# Design review: a minibinder against a bacterial MoaD/ThiS family protein

The target was a bacterial MoaD/ThiS family protein, from a group of small sulfur carriers with a ubiquitin-like fold.

Target sequence: MMRLTIKLFGPQAAAAACDTVEVELDDDKATCRDLRLALAQACPAVAQTLDASRFAVNCELVDEDHPVEARDEIALIGMVSGG

Starting design: QDERIEFLLESLENPPFTPSEAKYLRRVFDKDYRRAIREGGSEEEREYYKAARKRLRKLLLELESQ

Predicted starting complex, target first:
């Protein structure tokens, strides 16, 4: 079991009323795909925008298959209309 | 064209809430931009990246002046 901290920005941080969300995943071979599912459960406020969002791991935009580790710096970056 | 670049450009047009968030987005943009250029950026993609760097610079200057 590993615990990841996800940074939120912009309207997603406002919707969640927080700058970060902590998510727990089963260890070993967790990917951004797994993280996306867990984040939707941990923070329903961002769930509807997650499909249009991407993860940055250690300041690199990554694909859904990219592995995640407990020491990674992870951010959720969403394209949301201003509006 | 690289969808990561378009995603970053649109993210920069939605103003961040704080200067630290803008700095984080710049770090992401710089890393991904350099990677995209090396991996096969076309002339059109390079022109998009140049325009994006100008927009990012303006945004960061505005946030840092607050």
């Amino acid at each position: 079991m590993m615990r990841l901290t996800i940074k939120l920005f912009g309207p997603q941080a406002a919707a969640a009323a927080c700058d970060t969300v902590e998510v727990e995943l089963d260890d070993d071979k967790a990917t951004c795909r797994d993280l996306r599912l867990a984040l939707a459960q941990a923070c329903p406020a961002v769930a509807q925008t997650l499909d249009a969002s991407r993860f940055a791991v250690n300041c690199e935009l990554v694909d859904e298959d990219h592995p995640v580790e407990a020491r990674d710096e992870i951010a959720l970056i969403g394209m949301v209309s201003g509006g | 064209q690289d969808e990561r670049i378009e995603f970053l450009l649109e993210s920069l047009e939605n103003p961040p809430f704080t200067p630290s968030e803008a700095k984080y987005l710049r770090r992401v943009f710089d890393k991904d931009y350099r990677r995209a250029i090396r991996e096969g950026g076309s002339e059109e993609e390079r022109e998009y990246y140049k325009a994006a760097r100008k927009r990012l610079r303006k945004l960061l200057l505005e946030l840092e002046s607050q």

The starting design was a 66-residue helical minibinder, with a loop joining its first two helices. It could not be placed on the target with any confidence. Every structure and binding outcome described here was computed, not measured. Each variant was built on the best design so far, called the template, and compared with it.

## Helix 2 and the preceding loop

The first variant, Y24F, removed a hydroxyl from binder helix 2, where no contacts could yet be assigned. Predicted affinity came out about flat. The variant still had no reliable placement, and the template stayed.

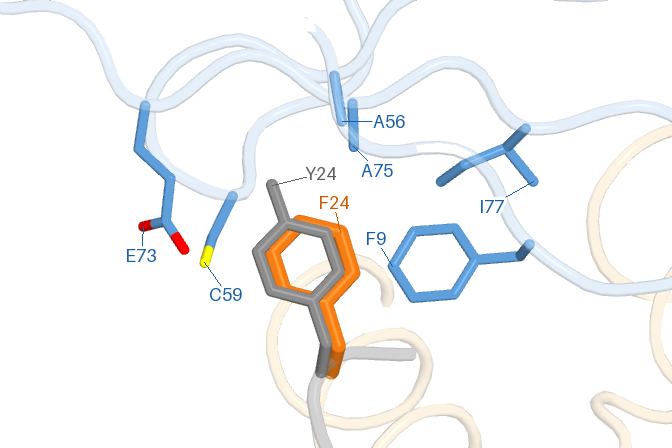
Y24F near target F9, A56, C59, E73, A75 and I77, with the old side chain in gray, the new one in orange and target residues in blue. Here and below, any dashes link polar atoms that lie close in one sampled model; the description keeps to bonds found in a majority of the models.

F17H in the loop was paired with L25Y in helix 2, again without known contacts for the old residues. The predicted verdict was beneficial, and this became the template. The binder now had a defined pose, with Y25 against target F9 and I77 and H17 grazing target G10 and P11. A larger, aromatic side chain plausibly suited that hydrophobic patch, although neither substitution was tested alone.

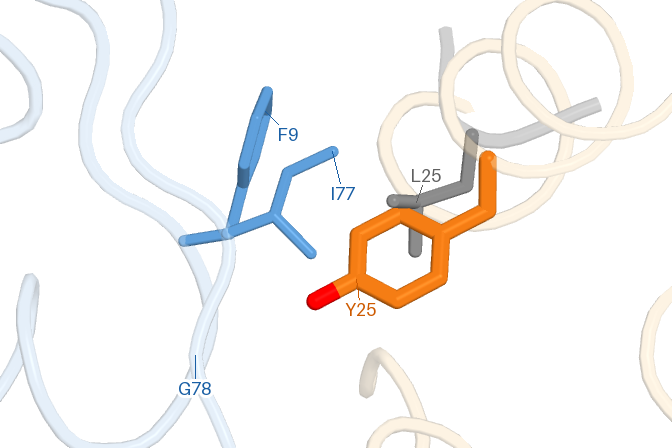
L25Y beside target F9, I77 and G78.

## The two helices along the target's sheet

L8A shortened a helix 1 leucine that rested on target L61. The modelled result was a large loss, and the template was retained. The binder no longer docked convincingly. The leucine probably supplied hydrophobic bulk, at the interface or between the binder's helices, that alanine could not replace.

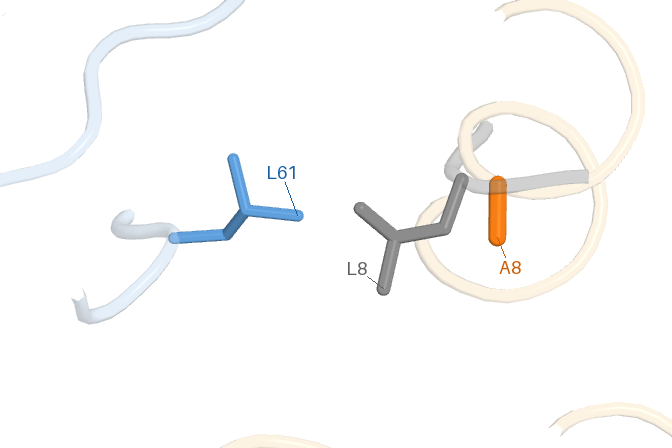
L8A beside target L61.

E21D shortened a helix 2 glutamate that lay against target F9. Compared with the template, it was predicted to enhance affinity and was carried forward. D21 kept the contact with target F9 and formed a salt bridge with target K7, while binder R4 lost a hydrogen bond to the backbone of target L61. The shorter side chain may have positioned its charge better.

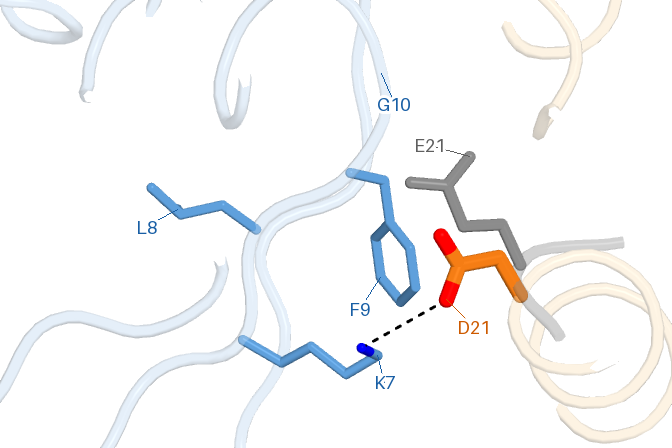
E21D among target K7, L8, F9 and G10.

S11D placed a charge on helix 1, where serine had only brushed target I77 and M79. It lowered predicted affinity sharply and was set aside. No dependable pose remained. In this template, the carboxylate may have met nonpolar side chains without finding hydrogen-bond partners.

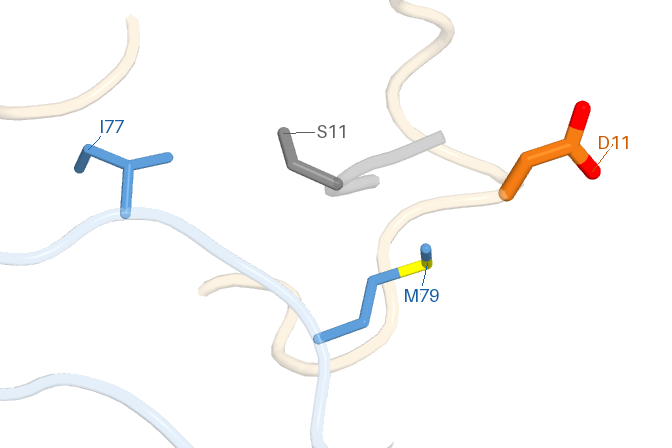
S11D overlaid on the template's pose, near target I77 and M79.

## The loop and its flanking helices

The next variant combined E10D, P15N, P16N and Y24F. Binder E10 had rested on target M79 and Y24 on target F9, C59 and A75, while neither proline made a steady contact. Predicted affinity went down, so the template stayed.

D10 still met target M79, and F24 added target A56. N15 lay on target P11 and hydrogen-bonded to the backbone of target G78 and V80, while N16 made only glancing contacts. However, the salt bridge from D21 to target K7 disappeared, as did the packing of F7 on target L61 and N14 on target P11. Removing both prolines may have loosened the loop, but no single substitution could be blamed.

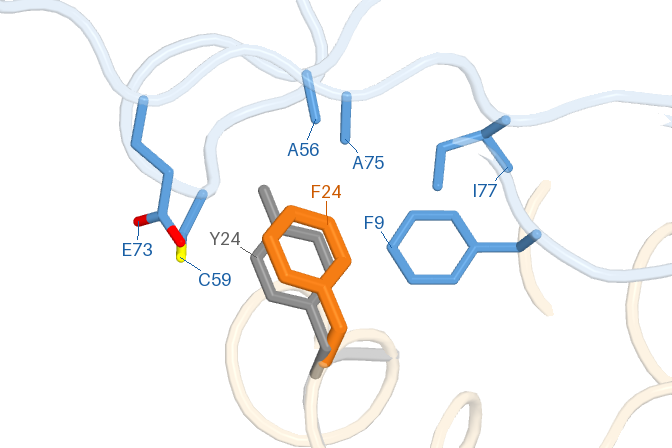
Y24F, one of this variant's substitutions, with target F9, A56, C59, E73, A75 and I77.

Another combination brought together R4A, S11D, P15N and Y24F. Binder R4 had skimmed target R54, S11 had skimmed target I77 and M79, P15 had no lasting partner, and Y24 lay on target F9, C59 and A75. The prediction judged this variant beneficial, and all four substitutions entered the template.

A4 settled on target L61 and D11 on target G78. N15 packed against target P11 and hydrogen-bonded to the backbone of target M79, while F24 extended its reach to target A56, E73 and I77. Binder F7 and E10 moved onto target V80, and P16 met target P11. Removing an arginine near target R54 may have eased repulsion and let helix 1 reseat. Credit could not be divided, but S11D, so damaging alone, was evidently acceptable in this company.

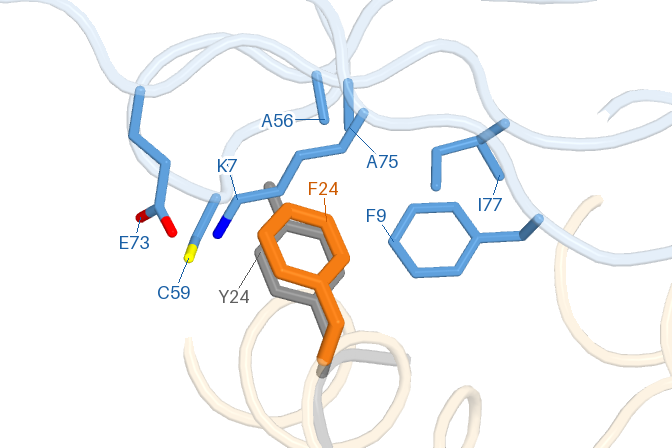
Y24F in this combination, surrounded by target K7, F9, A56, C59, E73, A75 and I77.

## Along helix 2

I37L exchanged a helix 2 residue that had no persistent target contact. The computed verdict was neutral, leaving the template unchanged. Leucine also stayed off the target, as might be expected for a conservative swap outside the interface.

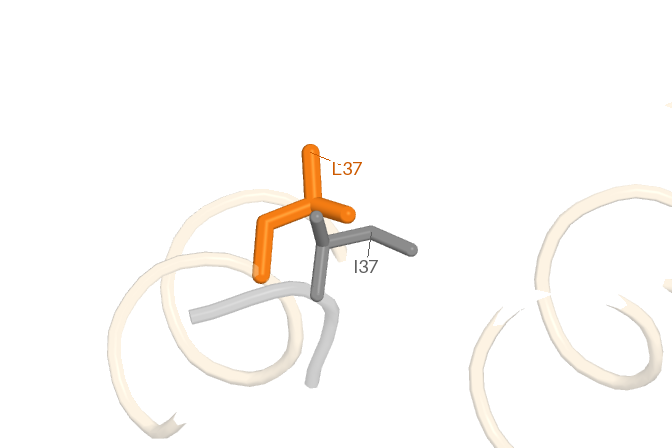
I37L, with no target residue close enough to be drawn.

A22G removed a methyl group from another helix 2 position without steady target contact. It was predicted to improve affinity and joined the template. Glycine made no stable contact either, and it usually destabilizes helices, so the contacts left this gain unexplained.

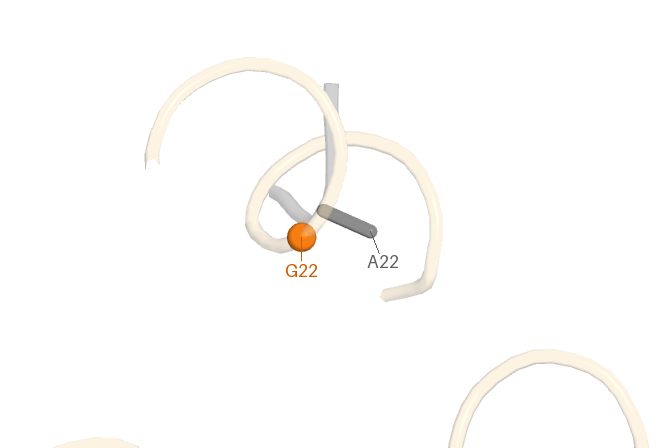
A22G, with no target residue near enough to show.

Y25N replaced the tyrosine lying on target F9 and I77 with a small polar residue. This reduced predicted affinity drastically, and the tyrosine was kept. The variant had no credible pose, suggesting that the ring anchored the binder on a patch asparagine could not cover.

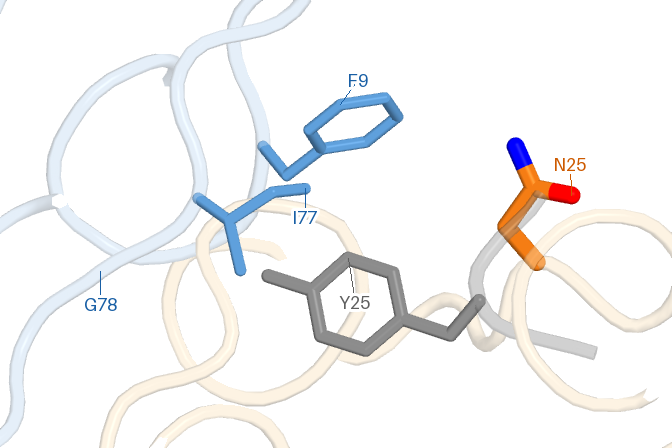
Y25N overlaid on the template's pose, beside target F9, I77 and G78.

## The edges of the interface and helix 1

E10D was combined with D32R. Binder E10 had packed on target V80, while D32 in helix 2 had no regular partner. Predicted affinity went up, and the pair was adopted. D10 stayed on target V80, and R32 only just reached target L61. Elsewhere, E3 gained a salt bridge with target R54, K31 met target E60, and F24 left target C59. A positive charge may have suited the neighborhood of target E60 better than a negative one, though the two effects were not separated.

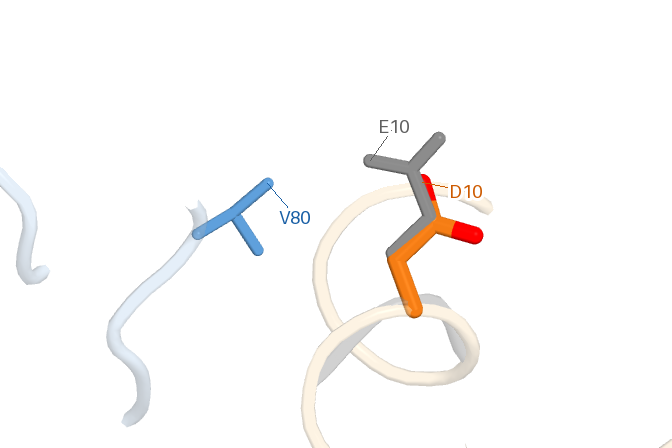
E10D beside target V80.

F7V shrank a helix 1 ring that spanned target S53, R54, I77, G78 and V80. The change was predicted to be inconsequential and was not kept. Of those contacts, valine retained only target R54 and G78, and N15 lost its hydrogen bond to target M79. New packing of L8 on target I77 and V28 on target A56 may have compensated.

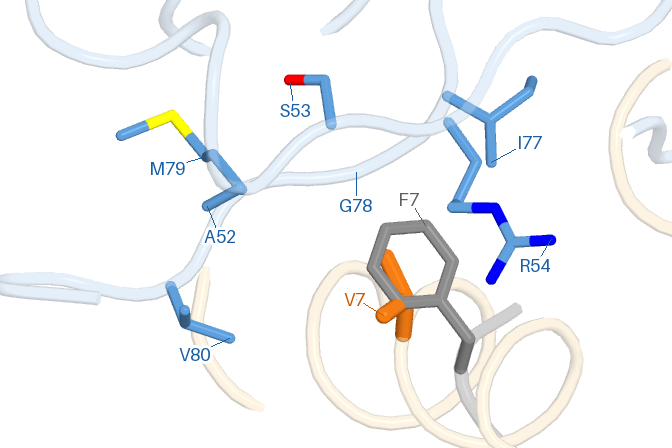
F7V amid target A52, S53, R54, I77, G78, M79 and V80.

A4P was tried with E64A. Binder A4 had rested on target L61, and E64 in helix 3 had no sustained contact. The computed verdict was a loss, so the template stood. P4 still touched target L61 and A64 remained off the interface, but the salt bridge from E3 to target R54 was gone. Proline may have disturbed the start of helix 1, though an effect of E64A could not be excluded.

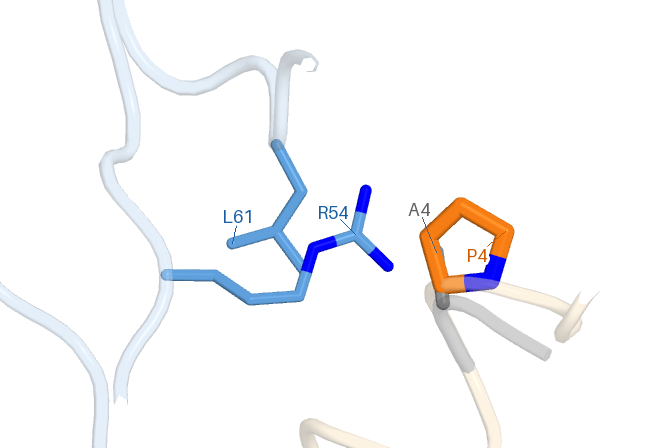
A4P near target R54 and L61.

## The aromatic contacts and the region around target R54

Y25K put a long, charged side chain in place of the ring on target F9 and I77. It was predicted to weaken binding greatly and was rejected. Lysine reached only target F9, and the binder shifted: F7 left target S53 and R54 for target F9 and M79, and E3 lost its salt bridge. As with asparagine, the likely cause was the loss of a broad ring over the hydrophobic patch.

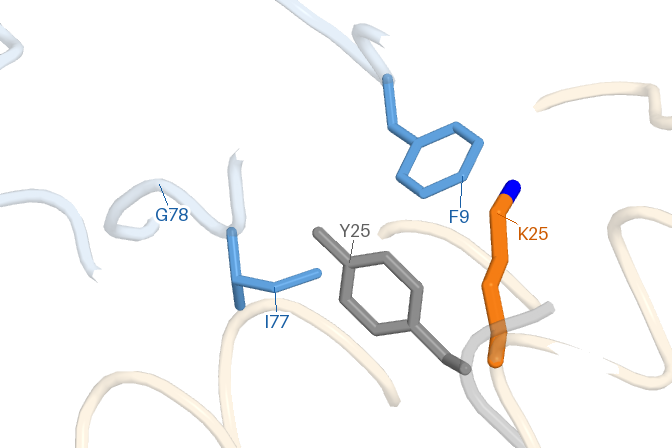
Y25K beside target F9, I77 and G78.

E3D shortened the helix 1 glutamate that paired with target R54. It left predicted affinity about the same, and the template stayed. Aspartate made only marginal contact with target R54, implying that this peripheral salt bridge contributed little.

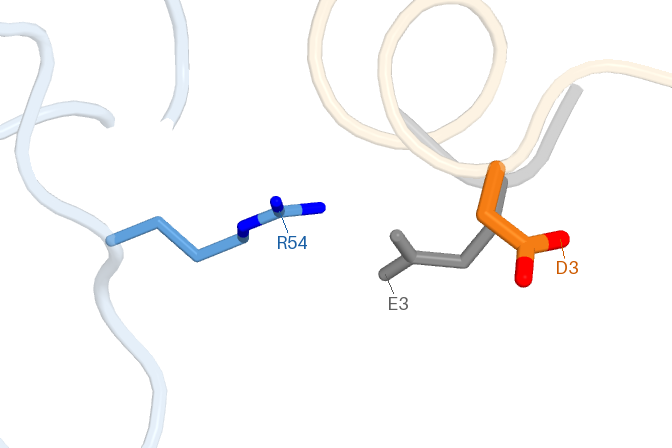
E3D beside target R54.

F7R and F24M replaced two rings together. Binder F7 had covered target S53, R54, I77, G78 and V80, and F24 had covered target F9, E73, A75 and I77. Predicted affinity was roughly flat, and neither was adopted. R7 hydrogen-bonded to the backbone of target A52 and packed on target G78 and V80, while M24 lay on target K7 and F9. The E3 salt bridge was lost, but L8 gained target I77 and D11 gained target M79. Long, flexible side chains and some repacking apparently made up for the rings.

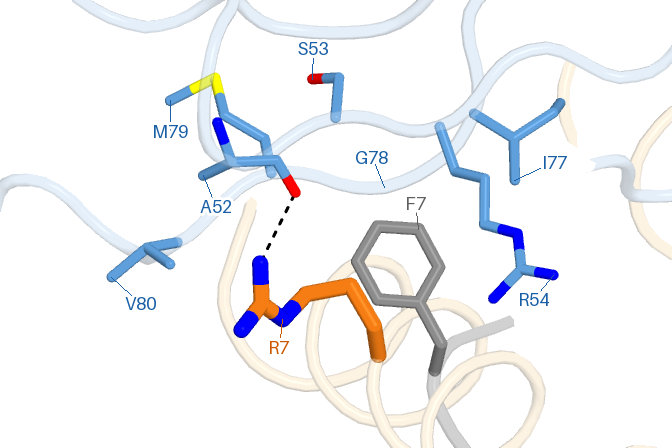
F7R amid target A52, S53, R54, I77, G78, M79 and V80.

## The resulting complex

The best design carried R4A, E10D, S11D, P15N, F17H, E21D, A22G, Y24F, L25Y and D32R. It was predicted to bind far better than the starting design, with a confidently modelled interface.

Final design: QDEAIEFLLDDLENNPHTPSDGKFYRRVFDKRYRRAIREGGSEEEREYYKAARKRLRKLLLELESQ

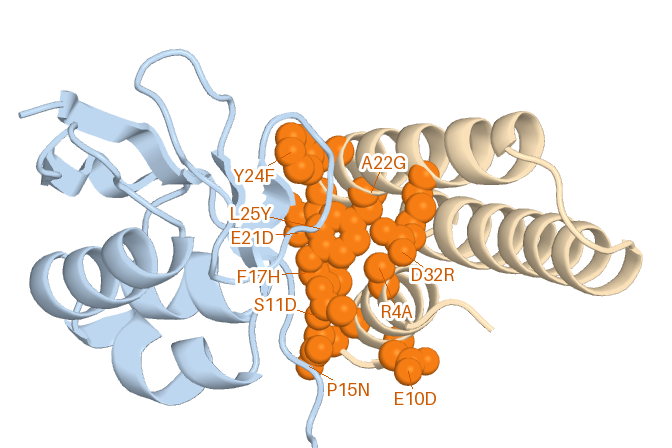
The whole final complex, with the target in pale blue, the binder in pale orange and side chains that differ from the start as orange spheres.

## What this target wants from a binder

The predictions favored aromatic cover for target F9 and I77, above all from binder Y25, with F24 alongside. They also favored leucine at binder position 8 and, at position 21, aspartate over glutamate. In the final model, D21 packed on target F9 and hydrogen-bonded to the backbone of target G10.

Around that center, the favored design used short polar side chains, D11 and N15, to hydrogen-bond to the backbone of target G78 and M79, while P16 and H17 covered the target loop from F9 to P11. Binder A4 and V28 packed on target L61, and R27 and R35 formed salt bridges with target E73 and E60, respectively. Several of these contacts were never tested individually. Binder positions 3, 7, 24 and 37 tolerated the alternatives tried, and the preference for G22 remained unexplained.

The predictions argued most strongly against asparagine or lysine at binder position 25, alanine at position 8, and introducing D11 without accompanying changes. Proline at position 4 and replacing both loop prolines also warranted caution, although each was seen only alongside other substitutions.